# Tuning a helical minibinder against ClpS

The target was ClpS, the adapter protein of the ATP-dependent Clp protease, from an unclassified Pseudoalteromonas. The site combined a partly acidic loop with helices carrying a hydrophobic patch and an acidic rim.

Target sequence: MSGLKQADEIDTVRDSEKQKLQPPRKYQVILNNDDFTPMDFVVEVLIQFFNMNSDQAAEIMLKVHYDGKAICGIYSADIAQTRVEQVNKYARDNEHPLLCQCEQV

Starting binder, 92 residues: SEEAKKEFLKIFREEAKEFAKQAEEILKEARKSGEPGAIEKFLKALAAAQREVLRDAREIYKAGGLSNEEIRRLLREAVQTAIAKIVEALAQ

Folding the sequences together gives this model.
């Protein structure tokens, strides 16, 4: 399955009136605060894996610390799980306890 | 002890939350300034300030023998010092 077909699939999901019998399930991807992962590492994760610019990343990173967690994006189940796996692996490879999870909206 | 560690971490979490709250206010000012590179400058200063808070927190924990009130006061002081350094860095 090519990346072009995945992009078309995402656009189709945004036109929700096409699929009233089986609406696509959405999952939110969440970063959890642990007080020990460096803030600049969290910013890097937000930019690299969630397509944020520096301003958005700063805001979300501070929200993670202030609220204990923050939503980083909302995706189909497949994409959400892939992002979670990528972020957690990246954090562990850099020896940080940062925990990313997804949950159904 | 396990109980002392748990109490320290509870207090530290409260003060770390205050640090993030004050840092968010500074971010809002950096956005409003419209200056090129203001957000990157903020993020660089914030990262350095957080490392100092974490270092101070470790030293306070290692000292031992401090009451919860003393731990909170010292952590609050570390947070305020770190915030001041962010403000100073952005003023340059």
């Amino acid at each position: 399955m090519s990346g072009l077909k995945q992009a078309d699939e995402i656009d189709t999901v945004r036109d929700s009136e096409k699929q009233k019998l089986q609406p696509p399930r959405k999952y939110q991807v969440i970063l959890n605060n642990d007080d020990f992962t460096p803030m600049d590492f969290v910013v890097e994760v937000l930019i690299q894996f969630f397509n944020m610019n520096s301003d958005q990343a700063a805001e979300i990173m501070l929200k993670v610390h202030y609220d204990g967690k923050a939503i980083c994006g909302i995706y189909s189940a497949d994409i959400a799980q892939t992002r979670v796996e990528q972020v957690n692996k990246y954090a562990r490879d850099n020896e940080h306890p940062l925990l990313c999870q997804c949950e159904q909206v | 002890s396990e109980e002392a560690k748990k109490e320290f971490l509870k207090i530290f979490r409260e003060e770390a939350k205050e640090f993030a709250k004050q840092a968010e206010e500074i971010l809002k000012e950096a956005r409003k300034s419209g200056e090129p590179g203001a957000i990157e400058k903020f993020l660089k200063a914030l990262a350095a300030a957080q490392r100092e808070v974490l270092r101070d927190a470790r030293e306070i924990y290692k000292a031992g023998g401090l009451s919860n009130e003393e731990i909170r006061r010292l952590l609050r002081e570390a947070v305020q010092t770190a915030i001041a350094k962010i403000v100073e860095a952005l003023a340059q």

All structures were predicted, and every outcome came from comparing modelled interfaces, so nothing here was measured.

Binder helix 1 ran from target Asp35, past Tyr66 and Leu62, to Asp55 and Glu59. Helix 2 lay over target Met39, Asp40 and Val43. Each variant added two mutations to the incumbent, the best design so far.

## The rim and helix 1

Following arginine 31 to tryptophan and glutamate 40 to lysine, the complex showed severely impaired predicted binding. Binder Arg31 had formed salt bridges with target Asp55 and Glu59, while binder Glu40 only grazed target Ser54. The variant could not be placed reliably. Tryptophan cannot replace those charge pairs, which is one plausible cause.

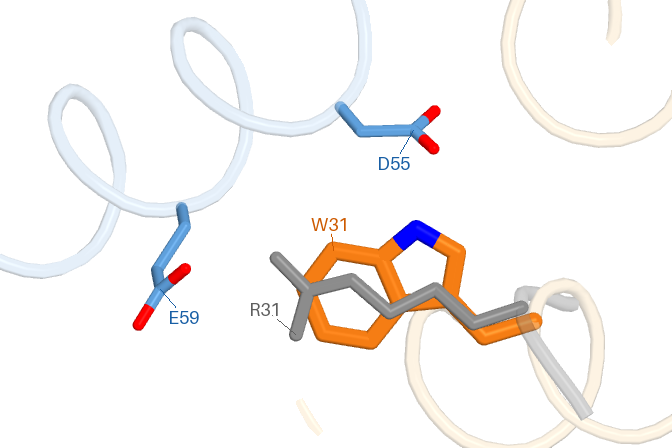
Arginine 31 to tryptophan, with the old side chain gray, the new one orange, and target Asp55 and Glu59 blue. The close-ups each come from a single predicted structure, whose polar contacts are dashed; only those that persist from model to model count as bonds in the text.

Carrying leucine 9 to glutamine and lysine 17 to glutamate, the modelled complex appeared less stable than the incumbent. Binder position 9 skimmed target Phe36 either way. Lys17 had rested against target Tyr66, which Glu17 hardly reached, and helix 1 also lost contacts with target His65, Leu62 and Glu59. The shorter, acidic side chain may have loosened the helix's seating.

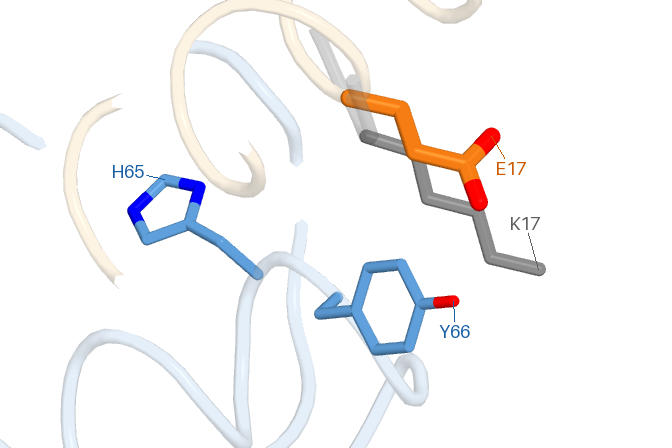
Lysine 17 to glutamate, beside target His65 and Tyr66.

## Helix 2 over the centre of the site

Versus the incumbent, leucine 46 to histidine with arginine 51 to tyrosine was predicted to bind far worse. Binder Leu46 had covered target Met39, and binder Arg51 had paired with target Asp40. No dependable arrangement emerged. Putting a polar ring into a greasy contact and removing a salt bridge could each have contributed.

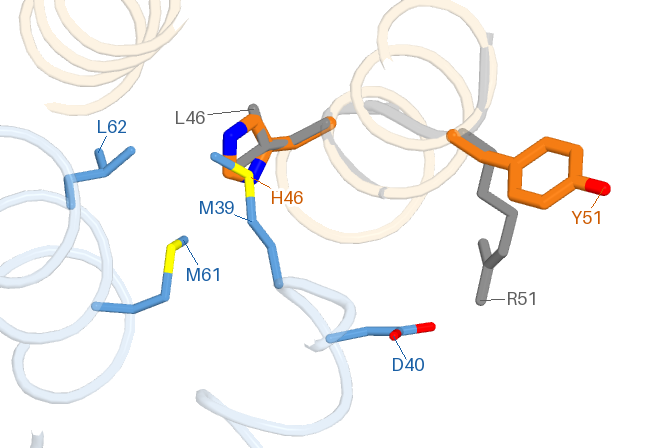
Leucine 46 to histidine and arginine 51 to tyrosine, overlaid on the earlier pose near target Met39, Asp40, Met61 and Leu62.

The binder with lysine 17 to valine and glutamine 50 to proline badly underperformed the incumbent in the prediction. Lys17 had touched target Tyr66, while Gln50 had hydrogen-bonded to the backbone of target Met39. The new binding mode was uncertain, but proline cannot donate that bond and tends to disrupt helices.

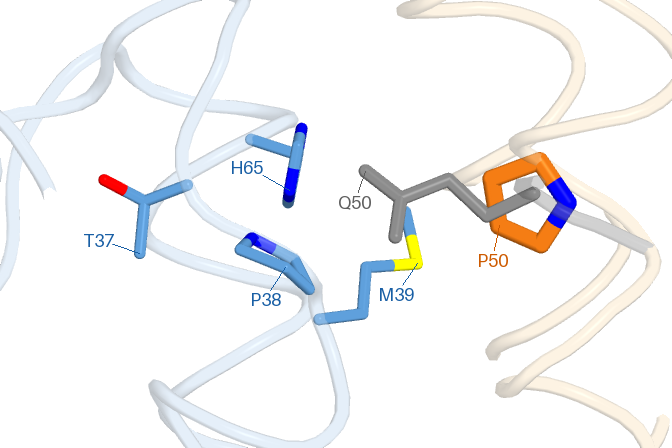
Glutamine 50 to proline, beside target Thr37, Pro38, Met39 and His65.

Against the incumbent, arginine 31 to glutamine with leucine 43 to phenylalanine was expected to lose heavily on binding. Binder Leu43 had sat between target Val43 and Ala58, where a rigid ring may not fit. Gln31 also lacked the charge that had complemented the acidic rim. Without a trustworthy structure, either explanation remained possible.

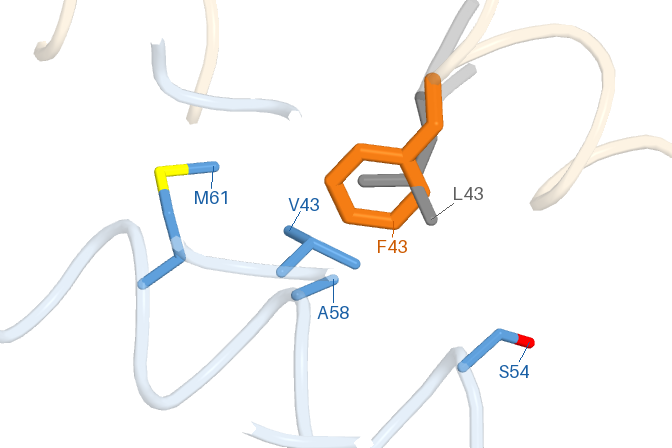
Leucine 43 to phenylalanine, among target Val43, Ser54, Ala58 and Met61.

Following alanine 47 to threonine and glutamine 50 to methionine, computed binding fell sharply. Binder Ala47 had lain against target Asp40, and threonine is bulkier and less comfortable in a helix. Methionine roughly preserves glutamine's size but lacks the amide that had bonded to the target backbone. The variant found no convincing placement, so these reasons were only inferences.

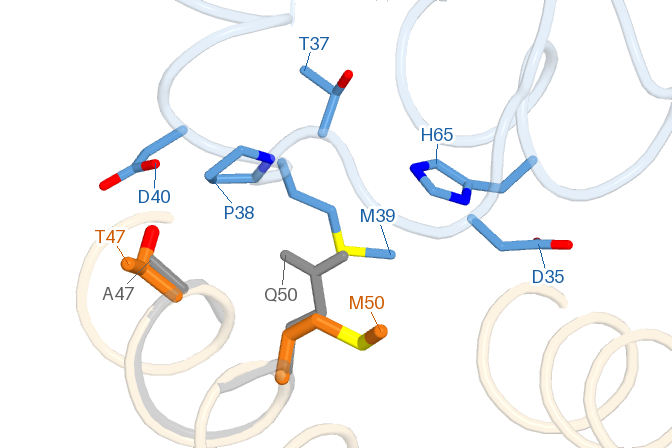
Glutamine 50 to methionine and alanine 47 to threonine, overlaid on the earlier pose near target Thr37, Met39 and Asp40.

## Along helix 1 and the hydrophobic patch

Carrying arginine 13 to histidine and lysine 17 to arginine, the predicted complex appeared far more stable than the incumbent. Binder His13 traded a salt bridge with target Asp35 for a hydrogen bond and close packing. Arg17 kept the contact with target Tyr66 and added a hydrogen bond to its backbone, a job well suited to arginine's long reach and multiple donors.

Elsewhere, binder Ala16 met target Asp35, and binder Arg31 and Gln50 gained bonds to the backbones of target Asp55 and Thr37, respectively, although Ala23 eased away from target Leu62. This suggested better seating across the site. Both mutations were carried forward.

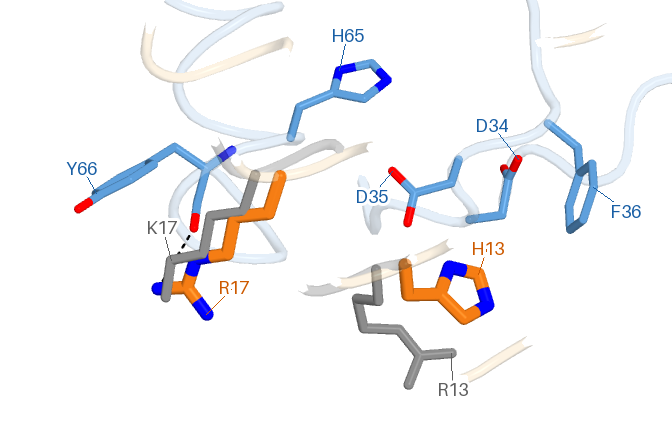
Arginine 13 to histidine and lysine 17 to arginine, with target Asp34, Asp35, Phe36, His65 and Tyr66.

Versus the new incumbent, alanine 23 to serine with phenylalanine 42 to proline was modelled to bind much worse. Binder Ser23, like the alanine, made only glancing contact. Phe42 had leaned on target Leu62, whereas Pro42 made no lasting contact, and binder Arg17 and Arg31 lost their bonds to the target backbone. Proline may have both removed packing and distorted helix 2.

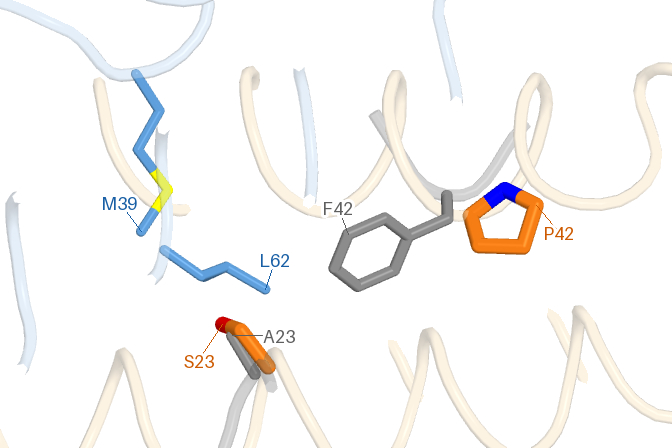
Alanine 23 to serine and phenylalanine 42 to proline, near target Met39 and Leu62.

## The middle turns of helix 2

The binder with leucine 43 to asparagine and alanine 47 to arginine fell far short of the incumbent in predicted binding. The old residues had fitted against target Val43, Ala58 and Asp40, and the new ones could not be located with confidence. Asparagine probably suited the nonpolar surface poorly, and arginine may have been too large despite the nearby negative charge.

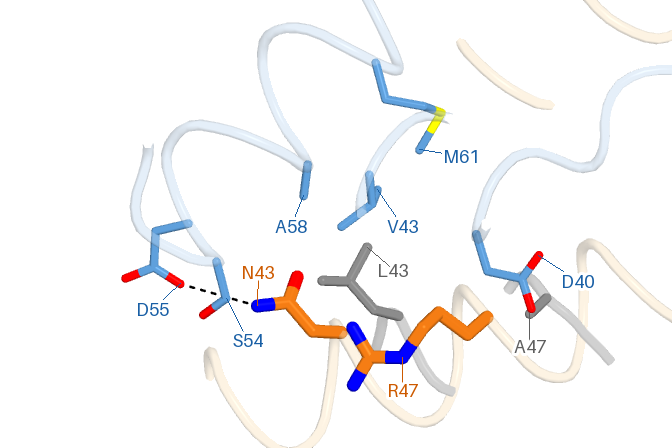
Leucine 43 to asparagine and alanine 47 to arginine, near target Asp40, Val43 and Ala58.

Against the incumbent, leucine 43 to isoleucine with arginine 55 to glutamine was predicted to win on binding. Binder Ile43 retained target Val43 and Ala58 and also reached Asp40, although binder Arg31 lost its backbone bond to target Asp55. Binder position 55 had no persistent target contact before or after. A snugger fit from isoleucine's branching was therefore the simpler explanation, though it was not tested alone. Both mutations were kept.

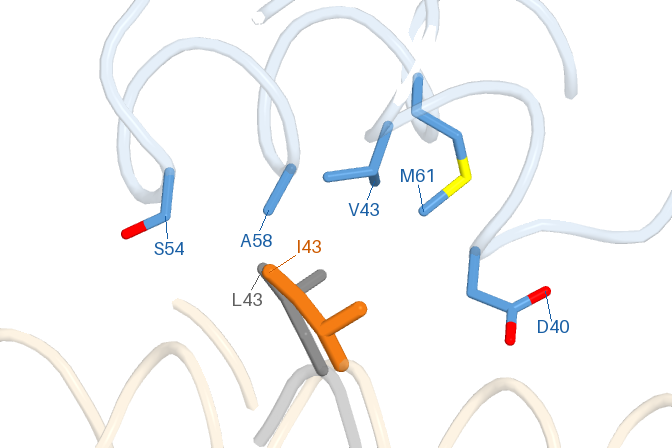
Leucine 43 to isoleucine, among target Asp40, Val43, Ser54, Ala58 and Met61.

## The target backbone and the periphery

Following arginine 17 to isoleucine and glutamine 50 to leucine, the complex showed greatly weakened predicted binding. Binder Arg17 had bonded to the backbone of target Tyr66, and Gln50 to that of target Thr37 and Met39. No reliable geometry resulted, but neither hydrocarbon side chain could have supplied those hydrogen bonds.

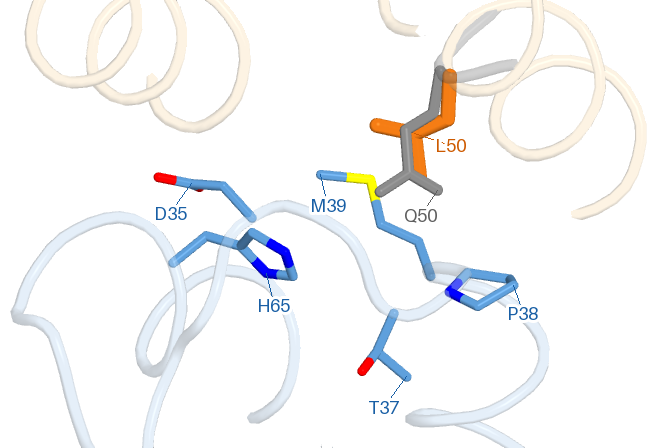
Glutamine 50 to leucine, overlaid on the earlier pose near target Thr37, Pro38 and Met39.

Carrying lysine 21 to tryptophan and glutamate 40 to glutamine, the modelled complex appeared about as stable as the incumbent. Binder Trp21 lay against target Tyr66 as lysine had, and Gln40 preserved a hydrogen bond to target Ser54. Binder Glu24 gained packing and a hydrogen bond with Tyr66 but approached the like charge of target Glu59, and some packing on target Asp35 and Glu59 disappeared. Gains and losses may have cancelled, and the incumbent stayed.

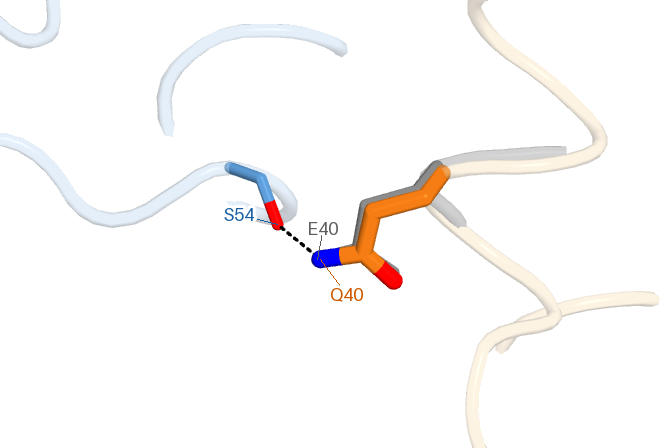
Glutamate 40 to glutamine, beside target Ser54.

Versus the incumbent, leucine 46 to isoleucine with glutamine 50 to glycine was computed to bind far worse. Binder Ile46 still touched target Met39 and added Met61. Gly50, however, gave up both the backbone bonds and the packing on target Pro38 and Met39, while binder Phe12 and Ala16 slipped off target Asp35. The extra hydrophobic contact apparently could not make up for the missing amide and glycine's poor helix stability.

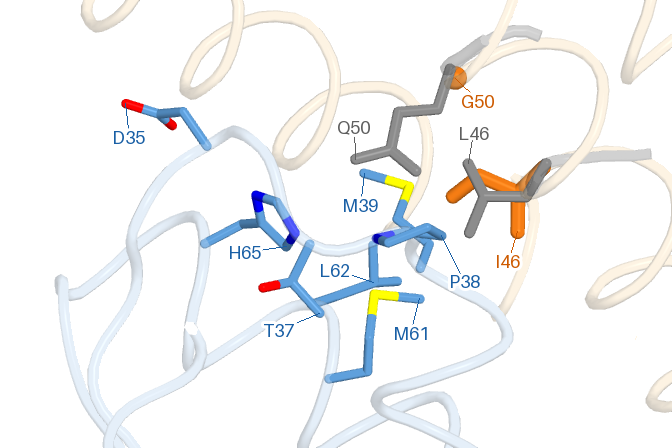
Leucine 46 to isoleucine and glutamine 50 to glycine, near target Thr37, Pro38, Met39 and Met61.

## The Asp35 loop and the nonpolar surfaces

The binder with histidine 13 to phenylalanine and glutamate 24 to aspartate was predicted to trail the incumbent by a wide margin. Binder Phe13 touched target Asp35 and Phe36 but could not reproduce histidine's hydrogen bond. Asp24 pressed against target Leu62, which Glu24 had only brushed. Both contacts put an acidic residue against a nonpolar one, which may have cost more than the packing returned.

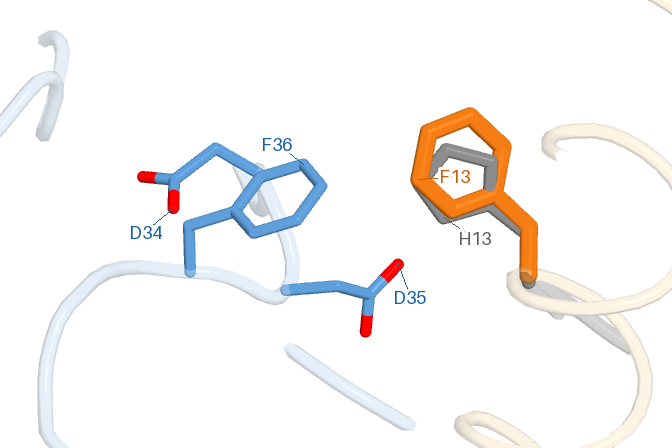
Histidine 13 to phenylalanine, beside target Asp34, Asp35 and Phe36.

Against the incumbent, glutamate 24 to isoleucine with isoleucine 86 to valine came out ahead on predicted binding. Binder Ile24 settled onto target Leu62 and Tyr66, and binder Ala20 also reached Tyr66. Position 86, in binder helix 3, had no stable target contact in either form. The gain probably came from covering hydrophobic surface with a matching side chain, though an indirect effect of Val86 was possible. Both mutations were carried forward.

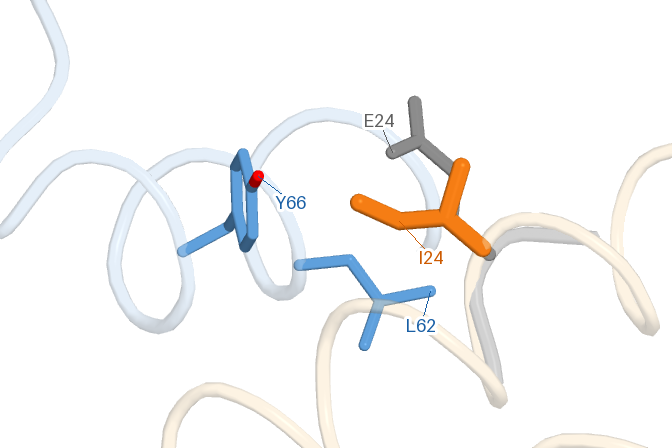
Glutamate 24 to isoleucine, beside target Leu62 and Tyr66.

Following phenylalanine 12 to tyrosine and isoleucine 43 to tryptophan, modelled binding was strongly impaired. Binder Tyr12 kept its packing on target Asp35 and Phe36 and added a bond to the Asp35 backbone. Trp43 retained target Val43 and Ala58 but lost Asp40, and binder Arg17 and Ala20 came away from target Tyr66. The bulky indole may have shifted the binder enough to break those distant contacts.

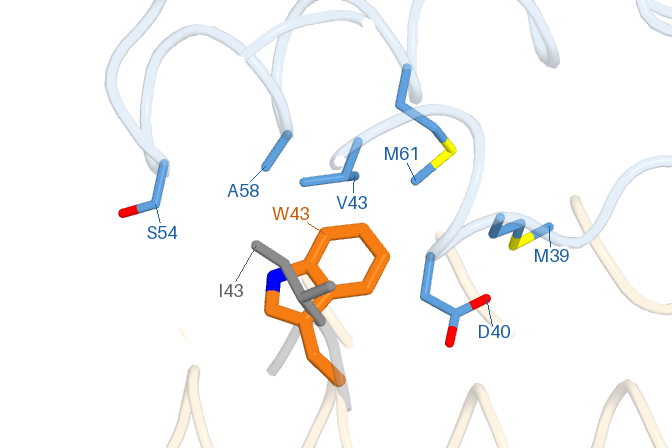
Isoleucine 43 to tryptophan, near target Asp40, Val43 and Ala58.

## The whole interface

The best design combined arginine 13 to histidine, lysine 17 to arginine, glutamate 24 to isoleucine, leucine 43 to isoleucine, arginine 55 to glutamine and isoleucine 86 to valine. It was predicted to bind far better than the start, with a confidently modelled interface.

Final sequence: SEEAKKEFLKIFHEEAREFAKQAIEILKEARKSGEPGAIEKFIKALAAAQREVLQDAREIYKAGGLSNEEIRRLLREAVQTAIAKVVEALAQ

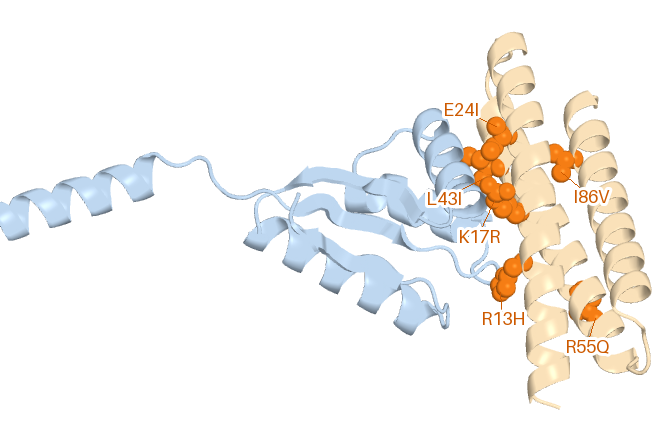
The final complex, with the target pale blue, the binder pale orange and the mutated side chains as orange spheres.

Since mutations came in pairs, individual preferences were inferences. The predictions favored hydrogen-bonding side chains at three binder positions: His13 for target Asp35, Arg17 for the backbone of target Tyr66, and Gln50 for the backbone of target Thr37 and Met39. Every variant that replaced Gln50 fared far worse. At the rim, they favored keeping binder Arg31's positive charge opposite target Asp55 and Glu59.

Between these anchors, the predictions favored well-fitted hydrophobic residues: binder Ile24 on target Leu62 and Tyr66, and Ile43 on target Val43 and Ala58, with binder Leu27, Phe42, Leu46 and the small Ala47 retained. They argued against aromatic or polar residues at binder position 43, proline or glycine within helix 2, and trading a hydrogen-bonding anchor for a purely nonpolar side chain.